# Fitting a nanobody to a STAS/SEC14 domain

A phenylalanine on one of the target's helices was the landmark of this site, touched by all three binding loops of the starting nanobody. The target was a STAS/SEC14 domain-containing protein from Robertkochia. Every structure and binding effect here was predicted by computer, and none was measured at the bench.

Target: MEAFPPFPEKLIDTEKIDTGTFYIYPGFVIGIISEGANLKLEQLSSLVLLYEKYFSTKDFVYISYRVNSYSIDPTVYPYLLEIKTLKGIAVVTEKESFRQNFQIEKVFYSGNIRIFPTILEAISWANSMVD

Starting nanobody: QVQLQESGGGLVQAGGSLRLSCAASGRTSSITAMGWFRQAPGKEREFVAAVNWSEGNTYNADSVKGRFTISRDNAKNTVSLQMNSLKPEDTAVYYCAAFEYDRETGENLLYWGQGTQVTVSS

Predicted complex (target, then binder):
Amino acid sequence: MEAFPPFPEKLIDTEKIDTGTFYIYPGFVIGIISEGANLKLEQLSSLVLLYEKYFSTKDFVYISYRVNSYSIDPTVYPYLLEIKTLKGIAVVTEKESFRQNFQIEKVFYSGNIRIFPTILEAISWANSMVD
Amino acid sequence: QVQLQESGGGLVQAGGSLRLSCAASGRTSSITAMGWFRQAPGKEREFVAAVNWSEGNTYNADSVKGRFTISRDNAKNTVSLQMNSLKPEDTAVYYCAAFEYDRETGENLLYWGQGTQVTVSS
Repeated sequence: MEAFPPFPEKLIDTEKIDTGTFYIYPGFVIGIISEGANLKLEQLSSLVLLYEKYFSTKDFVYISYRVNSYSIDPTVYPYLLEIKTLKGIAVVTEKESFRQNFQIEKVFYSGNIRIFPTILEAISWANSMVD
Repeated sequence: QVQLQESGGGLVQAGGSLRLSCAASGRTSSITAMGWFRQAPGKEREFVAAVNWSEGNTYNADSVKGRFTISRDNAKNTVSLQMNSLKPEDTAVYYCAAFEYDRETGENLLYWGQGTQVTVSS
């Protein structure tokens, strides 16, 4: 189990699937993708099923906590827009090279997407997006 | 590999315009986006603008929004940056960047050009 700094929201559930571990909270999901994973369209179906289980009618933000090395096929981003309850994507990283890549990655996702140096800042933003 | 060649830099007076161009060559079929960054002396390299290679949508940094326009020509594998209403703070080395998704390794790769100098005098 990944250790986060303390915050007031209570964990609802933890989902471990092949692509990673997802910590479910009332208004956001913290996702940690497995080391070496490649997120392609094939992997999107399991993520959609996860979102349908917890957020089919509730708004949420997905928080990508980037502690591992993995990649995303950019062609998956337009399909994420079809998830109507997904109000934003937060990226959390302290690595400068990941910040540079993120600036280009923003062009693939026309929804709300932002980068933060810390998980606490991302959670604060997530609460503002679903409030 | 992808090779990037910038052109169009130079000296211009404040309020003027310049158009930068960047041609991509080599293994360009996996390029998914292209864009521009800039670096002024003593500062970190900062994002300027990017374009989605297949869909054509764009994203500009707030500091250049409304003044700079990025465009692409897929047939020529080129990206251009039209810079209008230039200010002295736009003075920097401008770098072309290409974002590639490598299907064999599953890695996202960012390629850089060698840069072109833009100097805006008051």

Numbering runs sequentially along each chain, with no antibody scheme. That phenylalanine was the target's Phe108, and beside it the target's Ile104, Lys106 and Val107 completed a helical face. The nanobody's CDR3 also reached the target's loops, at Asn38 and from Ser71 to Asp73. Each mutant was built on the current lead, initially the starting nanobody, and compared with it.

## 1. Y101K + N108K

Y101K + N108K was predicted to bind far worse. In CDR3, Tyr101 had hydrogen-bonded to the target's Asn38 and lain against its Ile72, Asp73 and Pro74, while the binder's Asn108 bonded to the Ile72 backbone. Flexible lysines probably reproduced these fits poorly, and no reliable binding mode emerged.

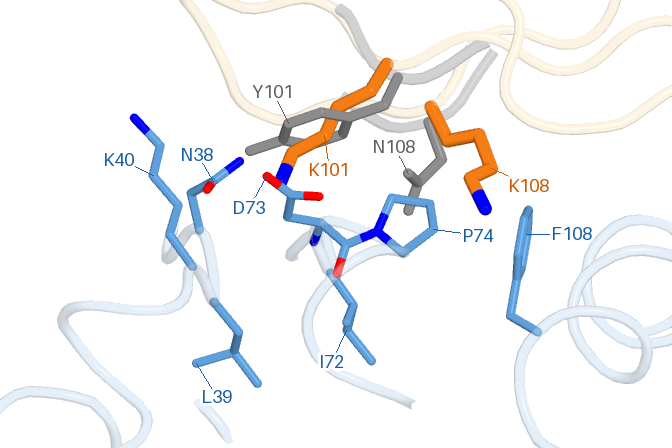
Y101K + N108K overlaid on the earlier pose near target Asn38, Ile72 and Asp73, with old side chains gray, new ones orange and target residues blue. In every panel, a dashed line is a polar contact in that particular model; the text goes by what most predictions agree on, which may be fewer bonds.

## 2. N57D + Y101H

Predicted binding was sharply reduced by N57D + Y101H, and the complex became uncertain. The binder's Asn57, in CDR2, had hydrogen-bonded to the backbone of the target's Val107. Aspartate lacks asparagine's donor group and histidine is smaller than tyrosine, so either could have contributed.

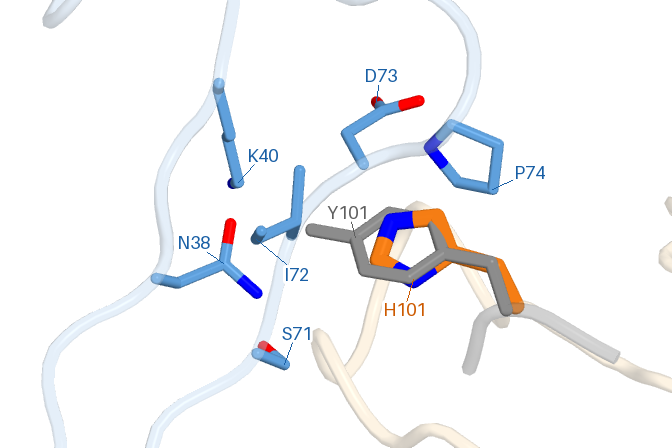
Y101H overlaid on the earlier pose beside target Asn38, Asp73 and Pro74.

## 3. Y59R + Y101I

Y59R + Y101I ranked far worse, with no dependable placement. Tyr59 in CDR2 had both touched and hydrogen-bonded to the target's Lys106. Arginine may have been repelled by that lysine, while isoleucine offered neither the ring nor the hydroxyl of the binder's Tyr101.

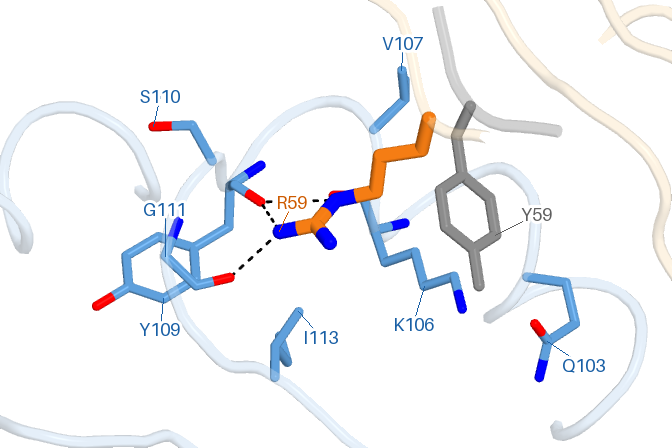
Y59R near target Gln103, Lys106 and Val107.

## 4. A33Y + Y101F

A33Y + Y101F was predicted to impair binding severely, leaving the docking unresolved. Ala33 in CDR1 had rested on the target's Phe108, where a tyrosine might not fit. Phenylalanine at binder position 101 kept a ring but could not hydrogen-bond to the target's Asn38.

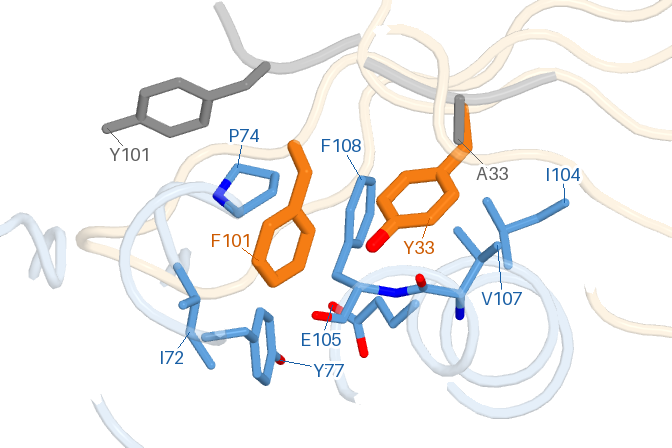
A33Y + Y101F overlaid on the earlier pose around target Pro74, Ile104 and Phe108.

## 5. Y101F + L110T

With Y101F + L110T, predicted binding was again greatly reduced and the orientation unclear. Leu110 in CDR3 had only grazed the target's Asn101 and Ile104. Suspicion therefore fell on the missing tyrosine hydroxyl, although the phenylalanine was never tried alone.

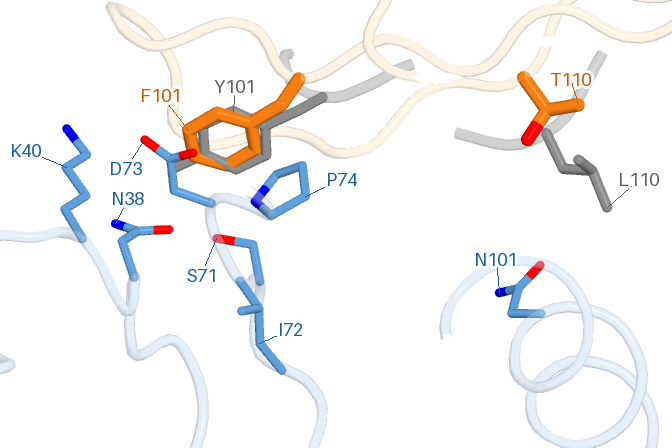
Y101F + L110T near target Asn38, Asp73 and Asn101.

## 6. V51P + T58M

The mutant V51P + T58M ranked far worse and could not be placed reliably. Both CDR2 residues had merely brushed the target's Val107, so contacts explained little. The binder's Val51 may have supported the shape of its loop.

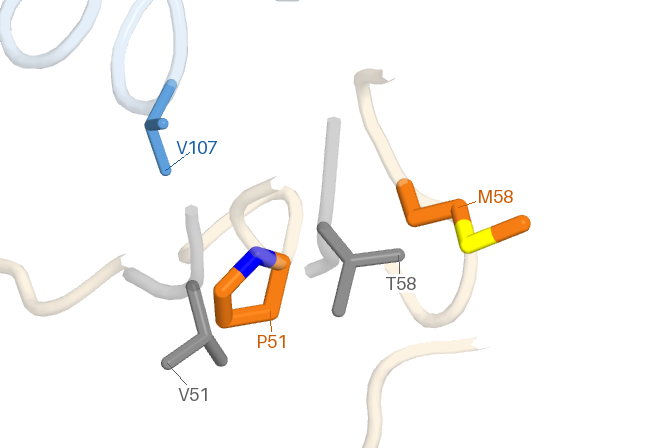
V51P + T58M beside target Val107.

## 7. T58L + Y101W

T58L + Y101W was predicted to bind worse. Tryptophan touched the target's Lys40 and Asp73 but gave up the tyrosine's bond to Asn38 and its fit against Ile72 and Pro74, suggesting that a bigger ring sat differently. Leucine made no lasting contact, and the neighbouring binder Asn57 lost its bond to the target's Val107.

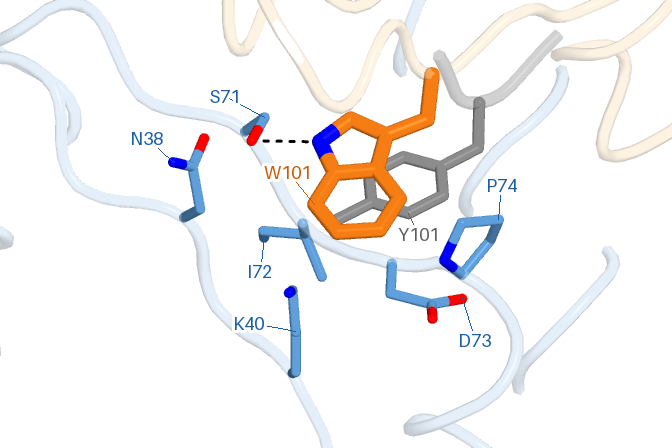
Y101W among target Asn38, Lys40, Asp73 and Pro74.

## 8. N52L + T58I

N52L + T58I was predicted to bind much worse, with no trustworthy arrangement of the complex. Asn52 in CDR2 had leaned on the target's Val107 and Phe108, while the binder's Thr58 was peripheral. Leucine might seem suited to such greasy neighbours, but the asparagine's shape or polarity may have mattered to the loop.

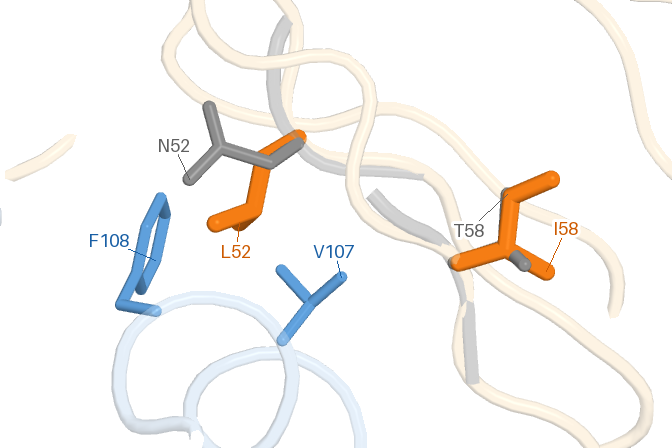
N52L + T58I overlaid on the earlier pose by target Val107 and Phe108.

## 9. T32S + E107R

T32S + E107R was predicted to bind better and became the current lead. Serine in CDR1, a methyl group smaller than threonine, stayed against the target's Phe108 but left Pro74. Arginine in CDR3 only skimmed the target's Ser71, as glutamate had. These contacts did not explain the gain.

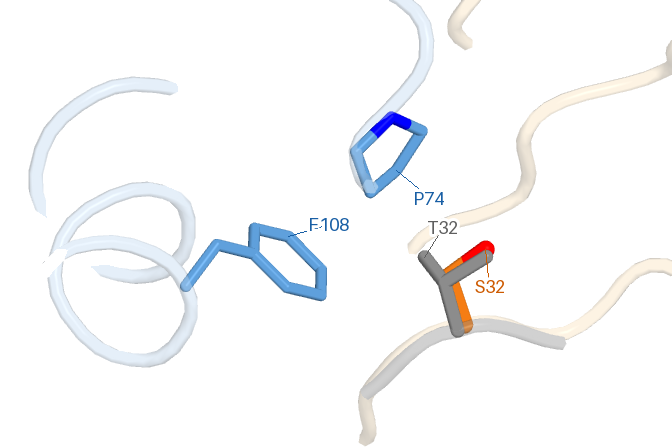
T32S next to target Pro74 and Phe108.

## 10. S32G + Y101M

Predicted binding was heavily reduced for S32G + Y101M, whose position on the target was uncertain. Glycine removed the binder side chain that met the target's Phe108. Methionine could supply neither a flat ring nor, presumably, the bond to the target's Asn38.

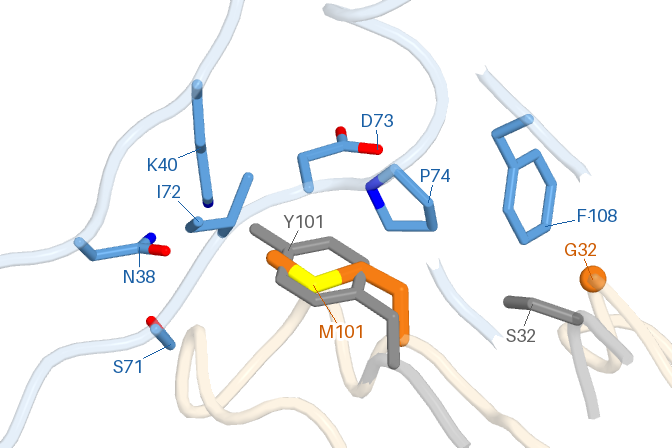
S32G + Y101M near target Asn38, Pro74 and Phe108.

## 11. G106P + R107K

G106P + R107K was predicted to improve binding and took over as the current lead. In CDR3, proline traded glycine's backbone hydrogen bond to the target's Ser71 for contact with Asn38, while lysine stayed at the margin. The binder's Leu110 also settled against the target's Ile104. Proline may have stiffened the loop usefully, though its effect was not isolated.

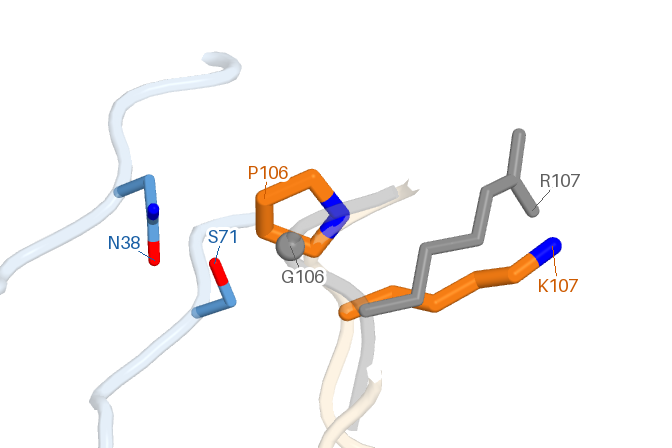
G106P + R107K beside target Asn38 and Ser71.

## 12. Y101R + N108V

Y101R + N108V ranked far worse and yielded no convincing complex. Arginine might have paired with the target's Asp73, but it replaced a ring fitted along Ser71 to Pro74. Valine's side chain could not make the hydrogen bond that the binder's Asn108 had made to the target's Ile72 backbone.

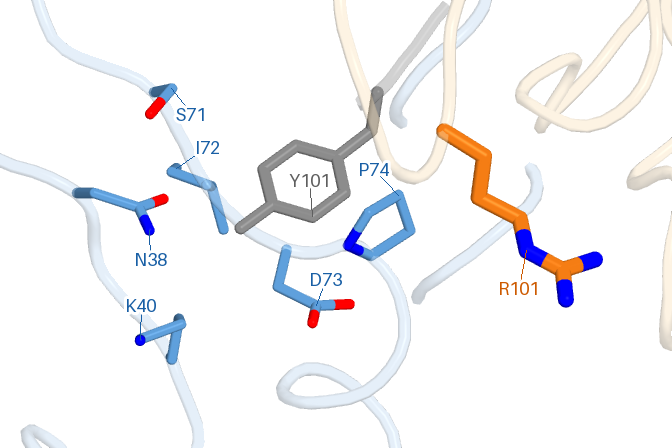
Y101R overlaid on the earlier pose near target Asn38, Lys40 and Asp73.

## 13. F99Y + K107E

Predicted binding was improved by F99Y + K107E, which became the current lead. Tyr99 in CDR3 kept the ring's contacts with the target's Asn101, Ile104, Glu105 and Phe108 and added a hydrogen bond to Glu105. The restored binder Glu107 now bonded to the target's Ser69 and touched Phe98.

Elsewhere, the binder's Pro106 left the target's Asn38 and paired backbone to backbone with Tyr70, and the binder's Asn108 backbone bonded to the target's Asn101. Like charges separated at binder Glu44 and target Glu96, but met at binder Arg103 and target Lys40. The gain may have come from this broader reseating.

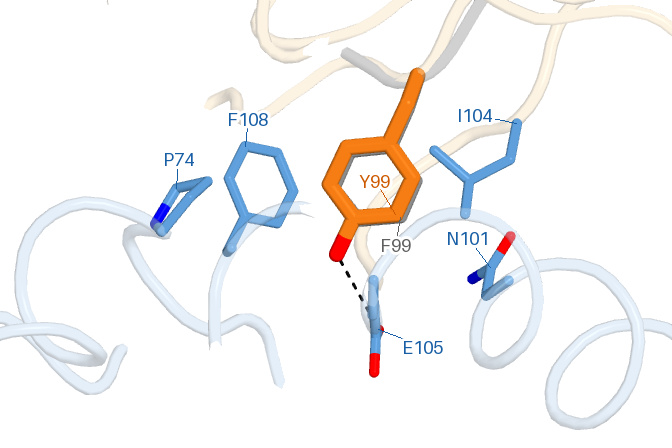
F99Y among target Asn101, Ile104, Glu105 and Phe108.

## 14. T58K + Y59L

T58K + Y59L left predicted binding essentially unchanged, and the current lead stayed. In CDR2, lysine hardly reached the target, while leucine still covered the target's Lys106 and Val107 without the tyrosine's hydrogen bond. The binder's Tyr99 also lost its bond to the target's Glu105, so neither bond appeared essential.

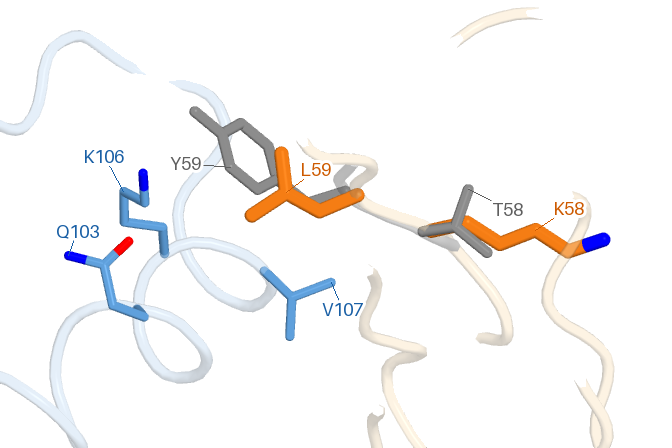
T58K + Y59L near target Gln103, Lys106 and Val107.

## 15. V51L + Y59W

V51L + Y59W was predicted to bind far worse. Tryptophan still lay on the target's Lys106 and Val107 without a hydrogen bond, much as Leu59 had in the previous mutant, and the binder's Leu51 made only glancing contact. The contacts did not account for the drop, though either larger side chain may have strained CDR2.

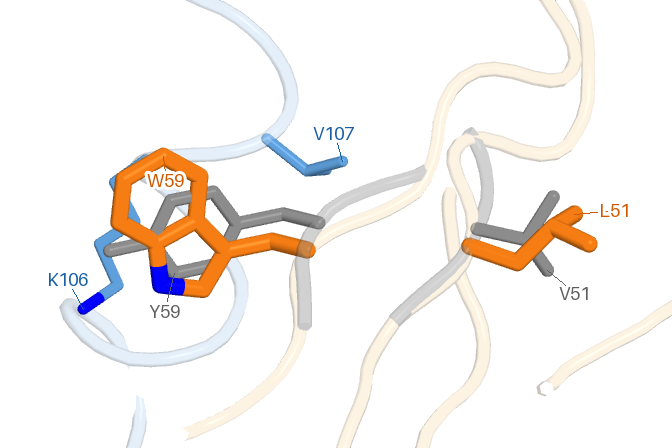
V51L + Y59W beside target Lys106 and Val107.

## 16. T58F + E107Q

T58F + E107Q ranked about the same and was not carried forward. Phenylalanine remained at the edge of the target's Val107. Glutamine kept the bond to the target's Ser69 but left Phe98, suggesting that the binder needed no charge here. The binder's Leu110 gained contact with the target's Asn101, and its Tyr99 lost the bond to Glu105.

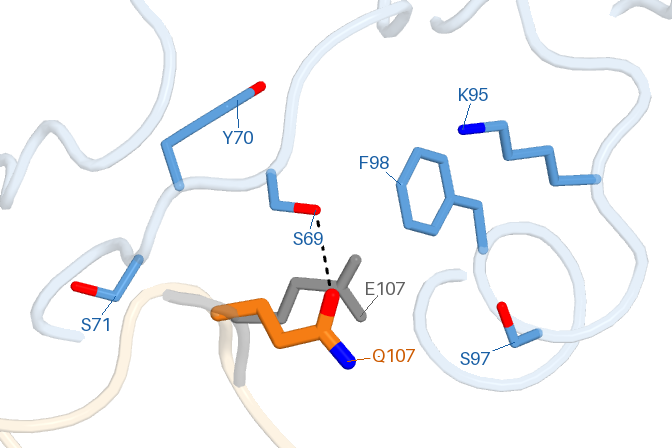
E107Q near target Ser69, Ser71 and Phe98.

## 17. Y101H + P106R

Y101H + P106R was predicted to bind worse. Histidine kept the hydrogen bond to the target's Asn38 but no longer touched Ser71. Arginine preserved the backbone pairing with the target's Tyr70 and reached Gly36, while the binder's Glu107 lost its bond to Ser69. A smaller ring, a looser loop or both could have been responsible.

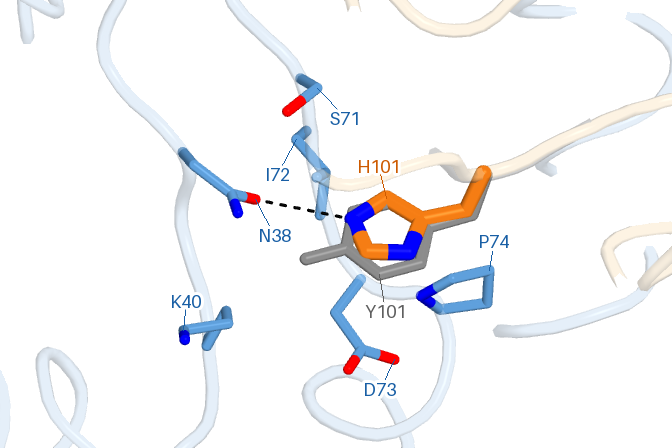
Y101H beside target Asn38, Ser71, Asp73 and Pro74.

## What this target wants

The best design came from mutant 13 and differed from the start by T32S + F99Y + G106P. It was predicted to bind far better than the starting nanobody, with a confidently modelled interface.

Final nanobody: QVQLQESGGGLVQAGGSLRLSCAASGRTSSISAMGWFRQAPGKEREFVAAVNWSEGNTYNADSVKGRFTISRDNAKNTVSLQMNSLKPEDTAVYYCAAYEYDRETPENLLYWGQGTQVTVSS

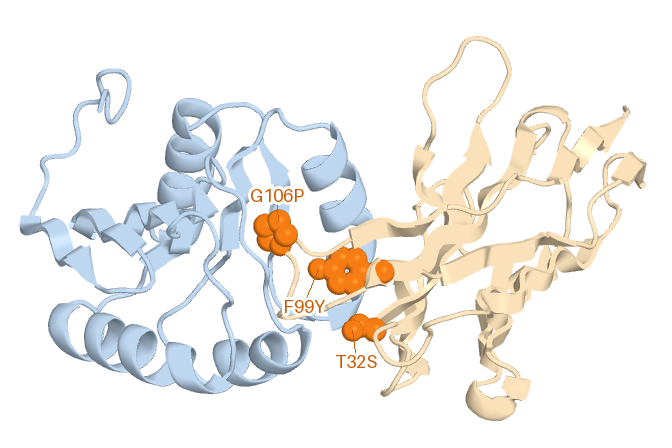
The whole final complex, with the target pale blue, the binder pale orange and the side chains changed from the start as orange spheres.

On the target's loops, the predictions favored Tyr101 in the binder, combining a ring along Ser71 to Pro74 with a hydrogen bond to Asn38. Every mutant replacing it ranked worse, although each carried a second replacement. They also favored the binder's Pro106 and Asn108 against the target's backbone, and glutamate or glutamine at binder position 107 to meet the target's Ser69.

On the helical face, they favored the binder's aromatic Tyr99 across the target's Ile104 and Phe108, with small Ser32 and Ala33 alongside. In CDR2, they favored keeping Asn52 and Asn57 at the target's Val107, and tyrosine or leucine at position 59 over the target's Lys106. The framework's Phe37, Phe47 and Trp112 extended this cover along the target's Gln100, Gln103 and Ile104.

Binder position 58 tolerated lysine or phenylalanine without predicted gain. Within the limits of paired replacements, the predictions argued against disturbing the binder's Tyr101, Asn108 or Val51, adding bulk at its position 33, or placing arginine or tryptophan opposite the target's Lys106.